Side-chain variants of a minibinder against a clostridial RNA 2',3'-cyclic phosphodiesterase

The binder covers a surface of strands and adjoining loops on an RNA 2',3'-cyclic phosphodiesterase from Clostridia. This surface presents several arginines and a lysine among histidines, threonines and hydrophobic residues. The 93-residue binder meets it with three helices and nearby loops. All structures and effects on binding described here come from computational prediction, with no laboratory measurement behind them.

Target sequence: MGKTMRLFWAINLPDTIKERLWKIQNQLQGTGADAKWVERENLHLTIHFLGEVEIALINNLVAAAQRVLLTQKTFSVQLGGLGVFPDPRRPRVLWTGVTGGGDELREIHRLVSEAMVPFGIPLPGRPFSPHLTLARLRSPRKVPELMVQVRELGDACTHLGTVQVASVDLMQSELTRGGPIYTLMAQIRLKGR

Starting binder sequence: RRAVIIPLDGESPSAPDPFFDELRRFVRDAGSPDLSAEDAEEILQDAAEIVHEEFGGDVDVYVQRGDKRLRIDGDVIPETIAEFYGLPVEVRR

Co-folded model of the target and the binder:
């Protein structure tokens, strides 16, 4: 296998939404839970995670995604609520949900994931569940305290904002000691209304 | 090179070990069908990081399920993760 990059397709967020989510993360960090909090600049909605991809394929992946998204129009995504996976007694992923625009996100996911198959990237083995990851827990420390705050803050945060989706972006993820660094590789603009 | 092997289906250790017990639960959670492929990979990478913090970075880290092993302290392809955990594949009609 030649030289590779770790890639994913994503919806990036405006700074105003990132700031709102970051304030929620800060409030929840006050519980002392042992978690990795997604850096403010890294907050995103994942469309399709590709893993390691040969660099020589990138231009072809972008062209294929451009082709299948050619007629897709811009749309809105509404964010709200707080939840965890797999369950509140032992959370591993803390997230905010998609309360509107989910059908459009699923269609984008379908088109993009199908476009990646000819390049050796199989269709995902899991259902697409649109959500926005805020943190990943590393231990059960302070989970009861965290979950009280997640429930209370989630009830107060049923509407966290609207994201106007104007592009689907190909991102590189590079793992470093300070966490992942994301780099924009390509941007597939959707059609204006 | 030394390796840490985290068994998913293994017998209880001869003595309880909270570090390995929590680590095993951690990696088992990566098989949850509720998680995205990205989240599952990140959980496994976090588990590998925890092992490296405890034992040093010169250790390979694996999850074992029966006779199969998945290396989690290197590049992990999300579809390999789904295969390893036996998650459902999309059925077309």
């Amino acid at each position: 296998m030649g030289k590779t990059m770790r890639l994913f397709w994503a919806i990036n967020l405006p700074d105003t939404i990132k700031e709102r989510l970051w304030k929620i993360q800060n409030q929840l960090q006050g519980t002392g839970a042992d978690a990795k909090w997604v850096e403010r600049e890294n907050l995103h909605l994942t469309i399709h995670f590709l893993g390691e991809v040969e660099i020589a394929l990138i231009n072809n992946l972008v062209a294929a995604a451009q082709r299948v998204l050619l007629t897709q129009k811009t749309f809105s995504v509404q964010l709200g609520g707080l939840g965890v996976f797999p369950d509140p007694r032992r959370p591993r992923v803390l997230w905010t949900g998609v309360t509107g625009g989910g059908d459009e996100l699923r269609e984008i996911h379908r088109l993009v994931s199908e476009a990646m198959v000819p390049f050796g990237i199989p269709l995902p083995g899991r259902p697409f569940s649109p959500h926005l990851t805020l943190a990943r827990l590393r231990s059960p420390r302070k989970v009861p305290e965290l979950m009280v705050q997640v429930r209370e803050l989630g009830d107060a945060c049923t509407h966290l904002g609207t994201v106007q989706v104007a592009s689907v972006d190909l991102m590189q993820s590079e793992l470093t000691r300070g966490g992942p660094i994301y780099t924009l590789m390509a941007q597939i603009r959707l059609k204006g209304r | 090179r030394r390796a840490v092997i985290i068994p998913l289906d293994g017998e209880s250790p001869s003595a309880p070990d909270p570090f390995f017990d929590e680590l095993r639960r951690f990696v088992r959670d990566a098989g949850s069908p509720d998680l995205s492929a990205e989240d599952a990979e990140e959980i496994l990478q976090d588990a590998a990081e925890i092992v490296h913090e405890e034992f040093g970075g010169d250790v390979d880290v694996y999850v074992q399920r029966g006779d199969k092993r998945l290396r989690i302290d290197g590049d992990v392809i999300p579809e390999t993760i789904a295969e390893f955990y036996g998650l459902p594949v999309e059925v077309r009609r």

Each variant makes one mutation in the running best, initially the starting binder, and is compared with it.

Variant 1. Valine stands in place of Arg25, a first-helix residue that rests against target Arg90 despite their like charges. Carrying valine, the binder is predicted to attach much less firmly. No reliable bound arrangement emerges, so the cause is uncertain, although a short, branched side chain may both lose the contact and suit the helix poorly. Arg25 stays.

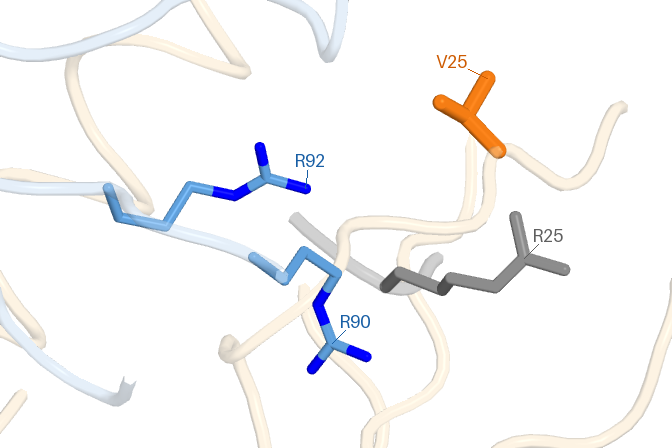
Valine in place of Arg25, overlaid on the earlier pose near target Arg90 and Arg92, with the old side chain gray, the new one orange and target residues blue. Dashes in these pictures mark polar contacts in a single prediction; the text goes by what most predictions agree on, which may be fewer bonds.

Variant 2. Methionine takes the place of Phe26, which lies in the first helix against target Arg92 and Arg138. With this mutation, modelled binding gets much better. Methionine keeps only the Arg92 contact, while target Arg136 trades its salt bridge with binder Asp39 for bridges with Glu42 and Asp46, and binder Glu22 reaches target Ser139. A flexible side chain may let the helices settle more favorably than the rigid ring does. This variant becomes the running best.

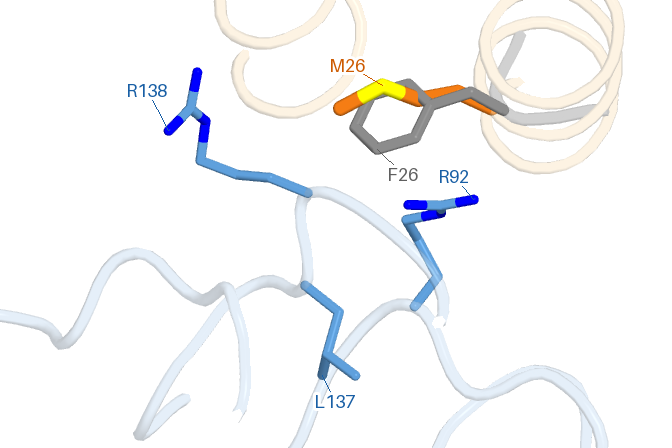
Methionine in place of Phe26, with target Arg92, Leu137 and Arg138.

Variant 3. Glutamine stands in place of Glu22, a first-helix residue that forms a salt bridge with target Arg92 and touches Ser139 and Pro140. For this variant, the interface is predicted to bind worse. Glutamine hydrogen-bonds to the backbone of target Arg138 and still touches Ser139, but this apparently does not repay the lost charge pair. Glu22 is retained.

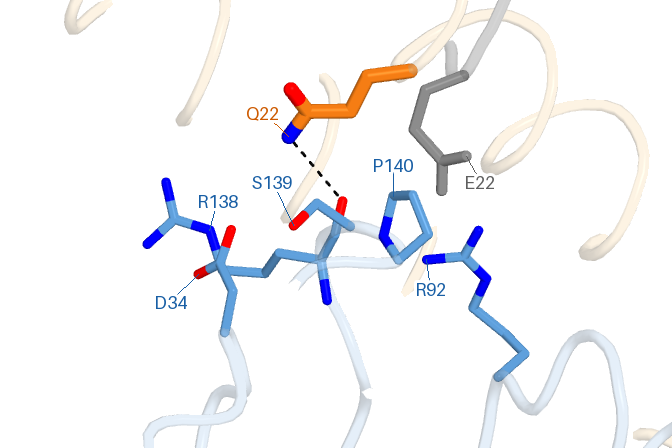
Glutamine in place of Glu22, with target Arg92, Arg138, Ser139 and Pro140.

Variant 4. Arginine in place of Glu22 reverses the charge that pairs with target Arg92. The mutation greatly weakens predicted affinity and is dropped. Arginine forms a salt bridge with target Asp34 and a hydrogen bond to the backbone of target Arg138, but sits near that residue's positive charge. Losing the Arg92 bridge probably matters, and the placement of the bulky new group may add to the cost.

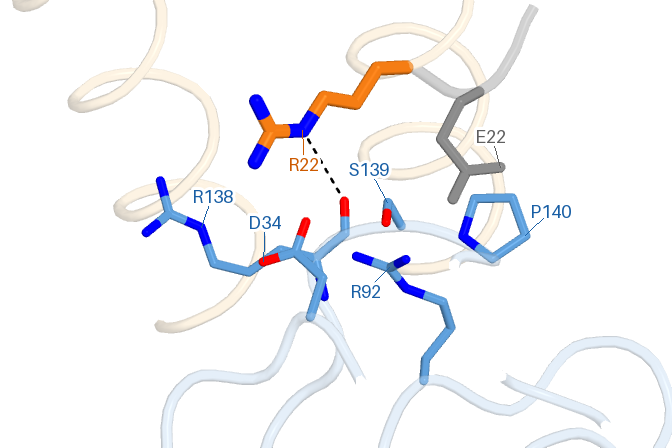
Arginine in place of Glu22, with target Asp34, Arg92 and Arg138.

Variant 5. Methionine in place of Glu22 exchanges the partner of target Arg92 for a nonpolar side chain. Carrying it, the binder is expected to attach less firmly. Methionine preserves the contacts with target Ser139 and Pro140 and lacks only the salt bridge, which points to charge as the useful feature of glutamate. The running best is unchanged.

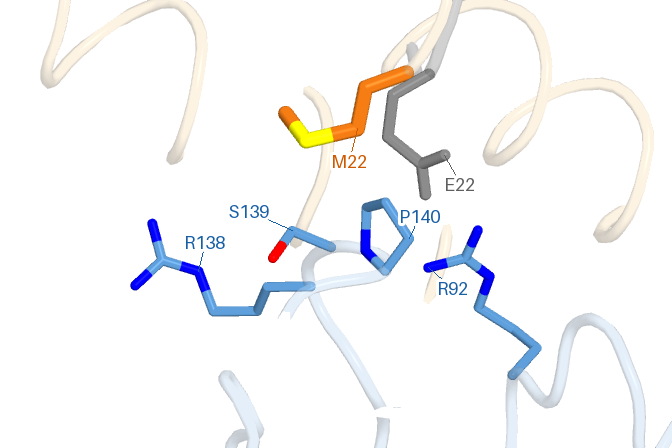
Methionine in place of Glu22, with target Arg92, Ser139 and Pro140.

Variant 6. Arginine takes the place of the binder's own Asp34, a loop residue that only grazes target Phe85. Here computed binding stays about where it was. Arginine lies more fully against the ring, but the added contact seems to be worth little, and the mutation is not kept.

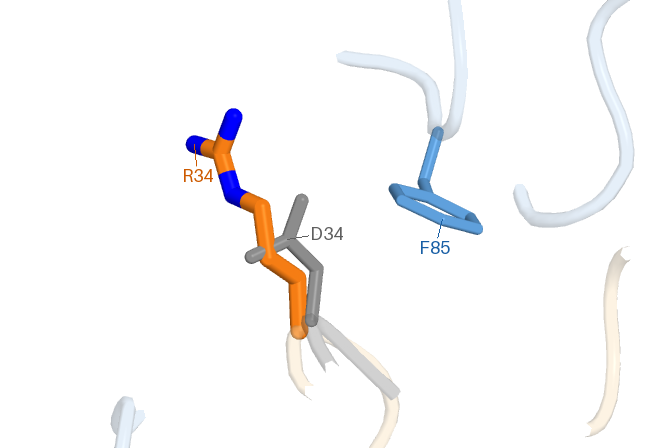
Arginine in place of binder Asp34, with target Phe85.

Variant 7. Tyrosine stands in place of Ile81, a third-helix residue in marginal contact with target Arg126. For the tyrosine variant, the modelled interface binds much as before. Tyrosine rests on Arg126 and hydrogen-bonds to it, and binder Glu42 gains a hydrogen bond to target Tyr182. Binder Asp75 and Glu79, however, lose their packing with target Glu52 and Pro122, so gains and losses may cancel. Ile81 stays.

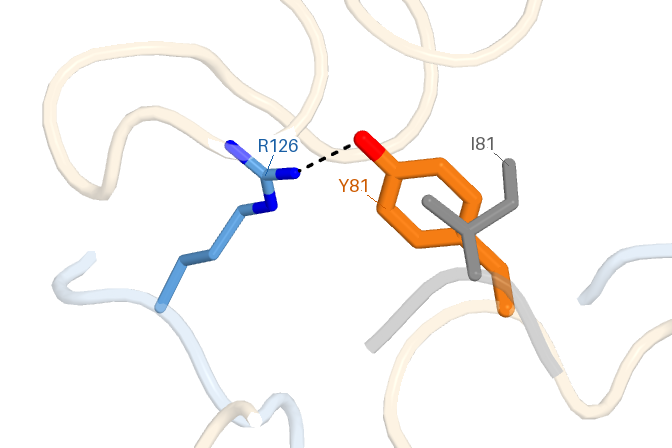
Tyrosine in place of Ile81, with target Arg126.

Variant 8. Serine takes the place of Glu90, a loop residue that brushes target Leu123 and Pro124. The mutation leaves predicted affinity essentially as is and is not carried forward. A hydrogen bond forms between the backbones of the serine and Leu123, apparently adding little at this edge of the interface.

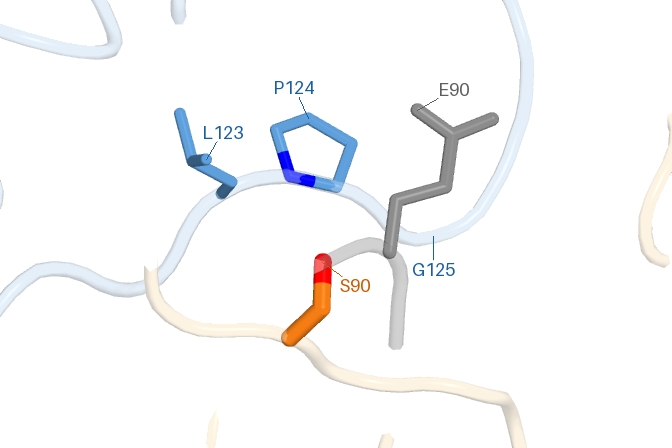
Serine in place of Glu90, with target Leu123, Pro124 and Gly125.

Variant 9. Histidine stands in place of Ile50, which leans from the second helix onto target Arg138. Carrying histidine, the binder is predicted to attach far less firmly. Histidine keeps the contact and adds a hydrogen bond, while binder Glu22 loses touch with target Pro140. These changes do not readily explain so large a drop, though an aliphatic side chain may support the arginine better than a polar ring. Ile50 is retained.

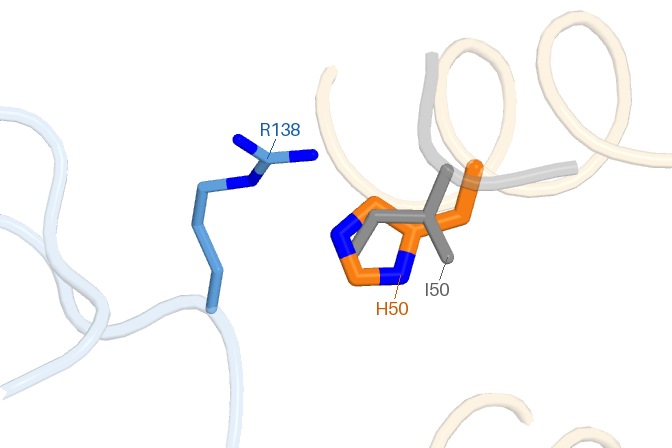
Histidine in place of Ile50, with target Arg138.

Variant 10. Asparagine takes the place of Ile77, a loop residue with no consistent target contact. With asparagine, predicted binding gets better. The new amide hydrogen-bonds to the backbone of target Glu52, plausibly anchoring the loop in a way that a hydrocarbon side chain cannot. This variant, carrying Met26 and Asn77, becomes the running best.

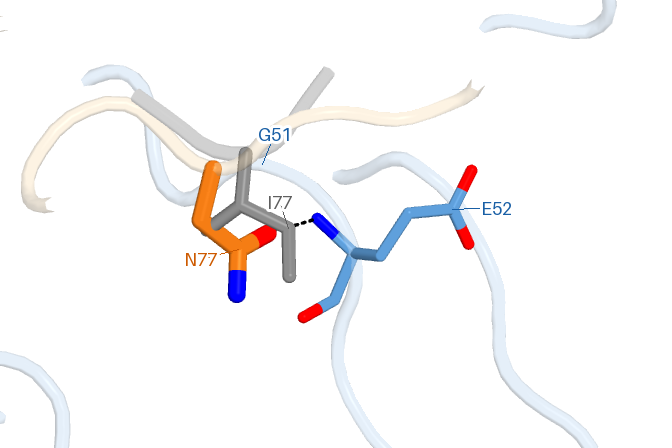
Asparagine in place of Ile77, with target Gly51 and Glu52.

Variant 11. Glutamine stands in place of Met26, which rests on target Arg92. For the glutamine variant, the interface is computed to bind far worse, and its geometry is too uncertain to assign contacts. The two side chains are similar in length and flexibility, so the position probably also needs nonpolar character. Met26 stays.

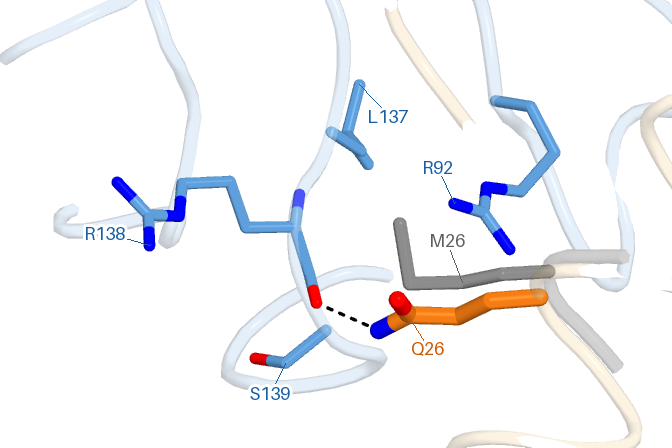
Glutamine in place of Met26, with target Arg92, Leu137, Arg138 and Ser139.

Variant 12. Asparagine takes the place of Asp29, a first-helix residue that forms salt bridges with target Arg90 and Arg92. The mutation sharply weakens predicted affinity and is dropped. The binder can no longer be placed reliably on the target. Because asparagine keeps nearly the same shape, the missing negative charge is the likely cause.

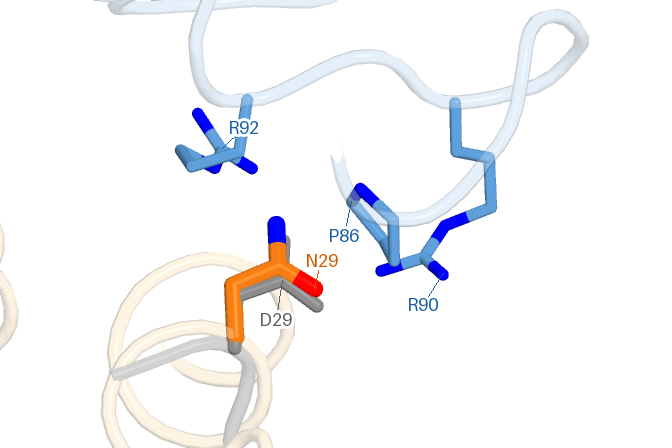
Asparagine in place of Asp29, overlaid on the earlier pose near target Pro86, Arg90 and Arg92.

Variant 13. Valine stands in place of Glu53, a second-helix residue salt-bridged to target Arg138. Carrying this mutation, the binder is expected to attach much less firmly. Valine makes no lasting target contact, and target Arg136 leaves binder Glu42 and Asp46 to pair with Asp39 again. Removing one charge pair thus appears to disturb others along the helix. Glu53 is retained.

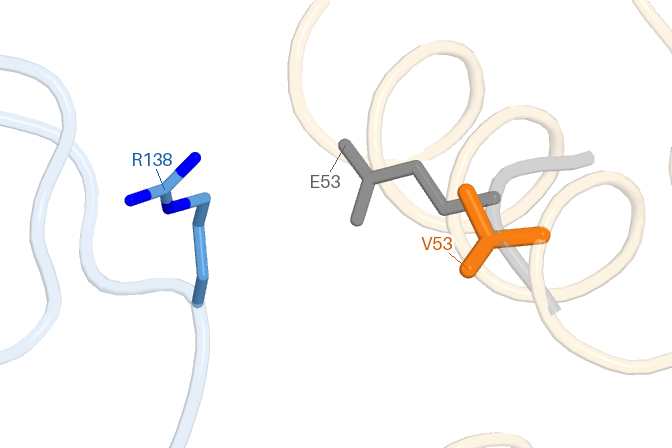
Valine in place of Glu53, with target Arg138.

Variant 14. Lysine takes the place of Glu22, the acid that pairs with target Arg92 beside Ser139 and Pro140. With lysine, modelled binding gets worse, and the running best stands. Lysine bridges to target Asp34 and touches Arg138, while binder Arg25 shifts from target Arg90 to Pro140 and binder Met26 from target Arg92 to Arg138. Binder Glu42 also loses its bridge to target Arg136. Every replacement of Glu22 gives up the Arg92 bridge, which is the likeliest shared cause.

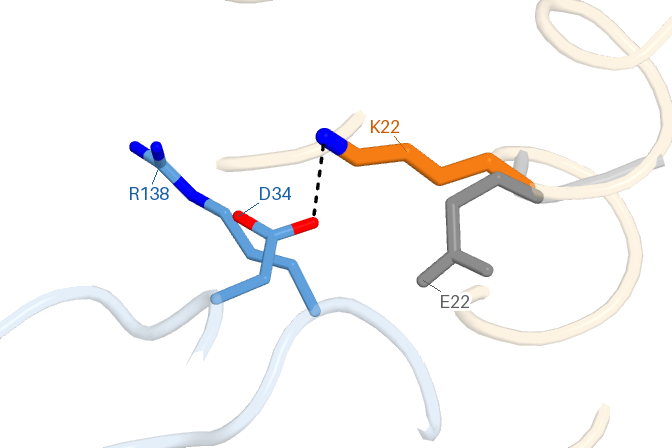
Lysine in place of Glu22, with the earlier binder overlaid on the new pose near target Asp34 and Arg138.

Variant 15. Proline stands in place of Asp75, a loop residue lying against the similarly charged target Glu52. For the proline variant, the interface is predicted to bind better. Proline still touches Glu52, although binder Pro78 loses contact with target Gly51. Relief of charge repulsion probably accounts for the gain, perhaps helped by a stiffer loop. Pro75 joins Met26 and Asn77 in the running best.

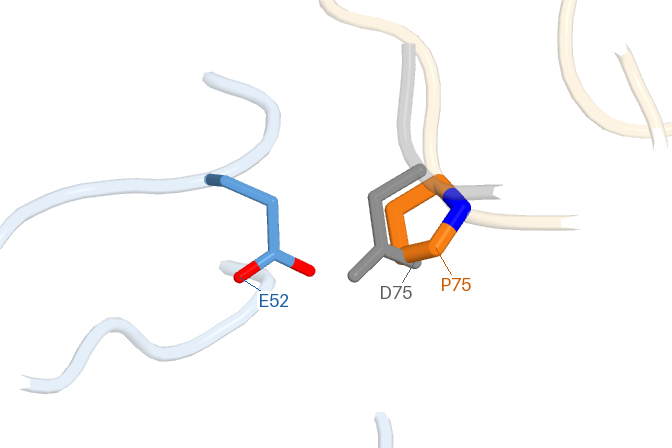
Proline in place of Asp75, with target Glu52.

Variant 16. Aspartate takes the place of Leu87, a loop residue resting on target Arg126. The mutation leaves computed affinity roughly unchanged. Aspartate forms a salt bridge with Arg126, binder Arg25 hydrogen-bonds to the backbone of target Arg90, and binder Asn77 touches target Gly51. The new bridge may merely offset the lost nonpolar contact. Leu87 stays.

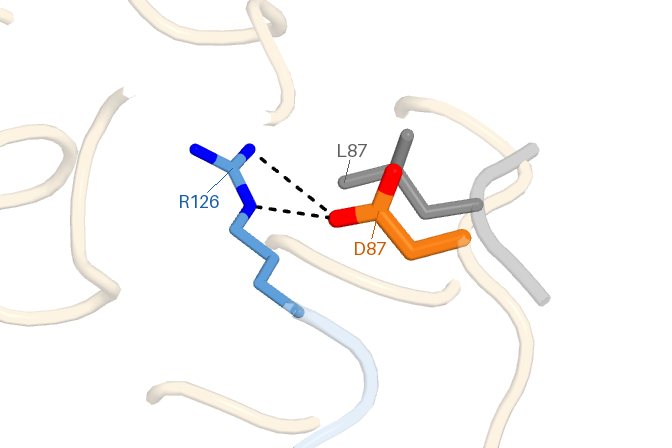
Aspartate in place of Leu87, with target Arg126.

Variant 17. Tyrosine stands in place of Glu90, which skims target Leu123 from its loop. Carrying tyrosine, the binder is predicted to attach with about equal firmness. The ring lies against target Gly125, but as with serine, this peripheral position seems to contribute little. The mutation is not kept.

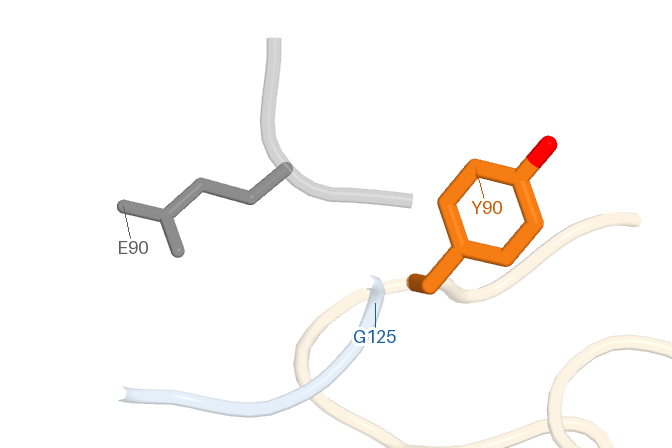
Tyrosine in place of Glu90, with the earlier binder overlaid on the new pose near target Gly125.

Variant 18. Tyrosine takes the place of Glu49, a second-helix residue salt-bridged to target Lys36. With this mutation, predicted binding gets far worse. Tyrosine loses the bridge and only grazes target Arg138, while target Arg136 again switches from binder Glu42 and Asp46 to Asp39. The parallel with valine at position 53 suggests that these acids hold the helix in position together. Glu49 is retained.

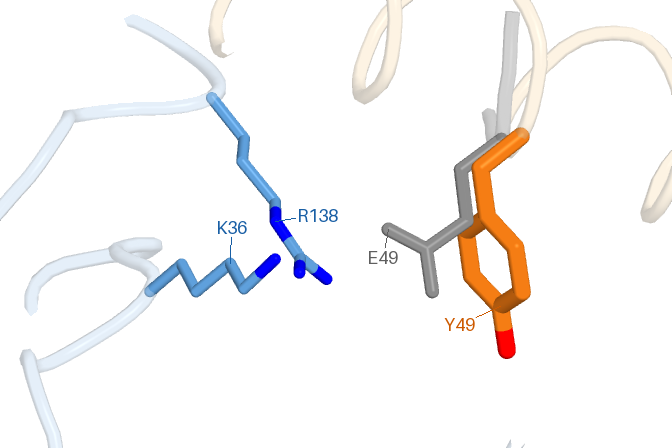
Tyrosine in place of Glu49, with target Lys36 and Arg138.

The best design overall is variant 15, with methionine in place of Phe26, proline in place of Asp75 and asparagine in place of Ile77. It is predicted to bind far better than the starting binder, and its interface is modelled with confidence.

Final binder sequence: RRAVIIPLDGESPSAPDPFFDELRRMVRDAGSPDLSAEDAEEILQDAAEIVHEEFGGDVDVYVQRGDKRLRIDGPVNPETIAEFYGLPVEVRR

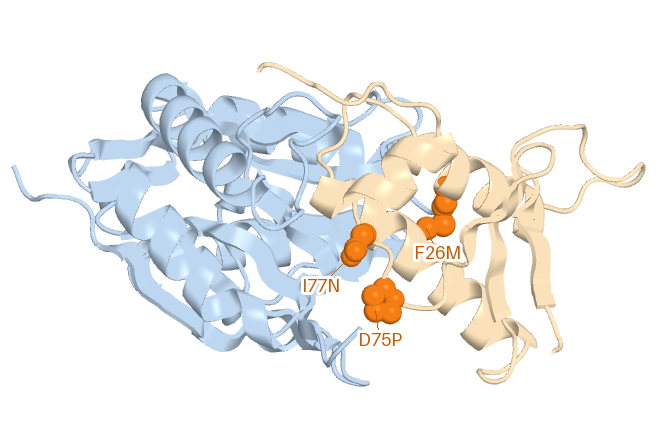
The whole final complex, with the target pale blue, the binder pale orange and the side chains that differ from the start shown as orange spheres.

The predictions favor a binder that sets acidic side chains against the target's basic ones: Glu22 and Asp29 against target Arg92, Glu49 against Lys36, and Glu53 against Arg138. In the second helix, binder Glu41, Glu42 and Asp46 add bridges to target Arg6, Arg136 and Lys36, while binder Glu38 and Asp39 hydrogen-bond to target His44, Thr46, His131 and Thr133, although no variant tests these five acids. Alongside the charge pairs, the models prefer flexible, nonpolar methionine at binder position 26, isoleucine over histidine at 50, and arginine over valine at 25. Near target Glu52, they favor uncharged proline at 75 and a side chain able to hydrogen-bond to the target backbone at 77.

The predictions argue against removing or reversing the charges at binder positions 22, 29, 49 and 53, introducing polar side chains at 26 or 50, and placing an acid beside target Glu52. Extra contacts at binder positions 34, 81, 87 and 90 bring no clear computed benefit, even when one is a new salt bridge.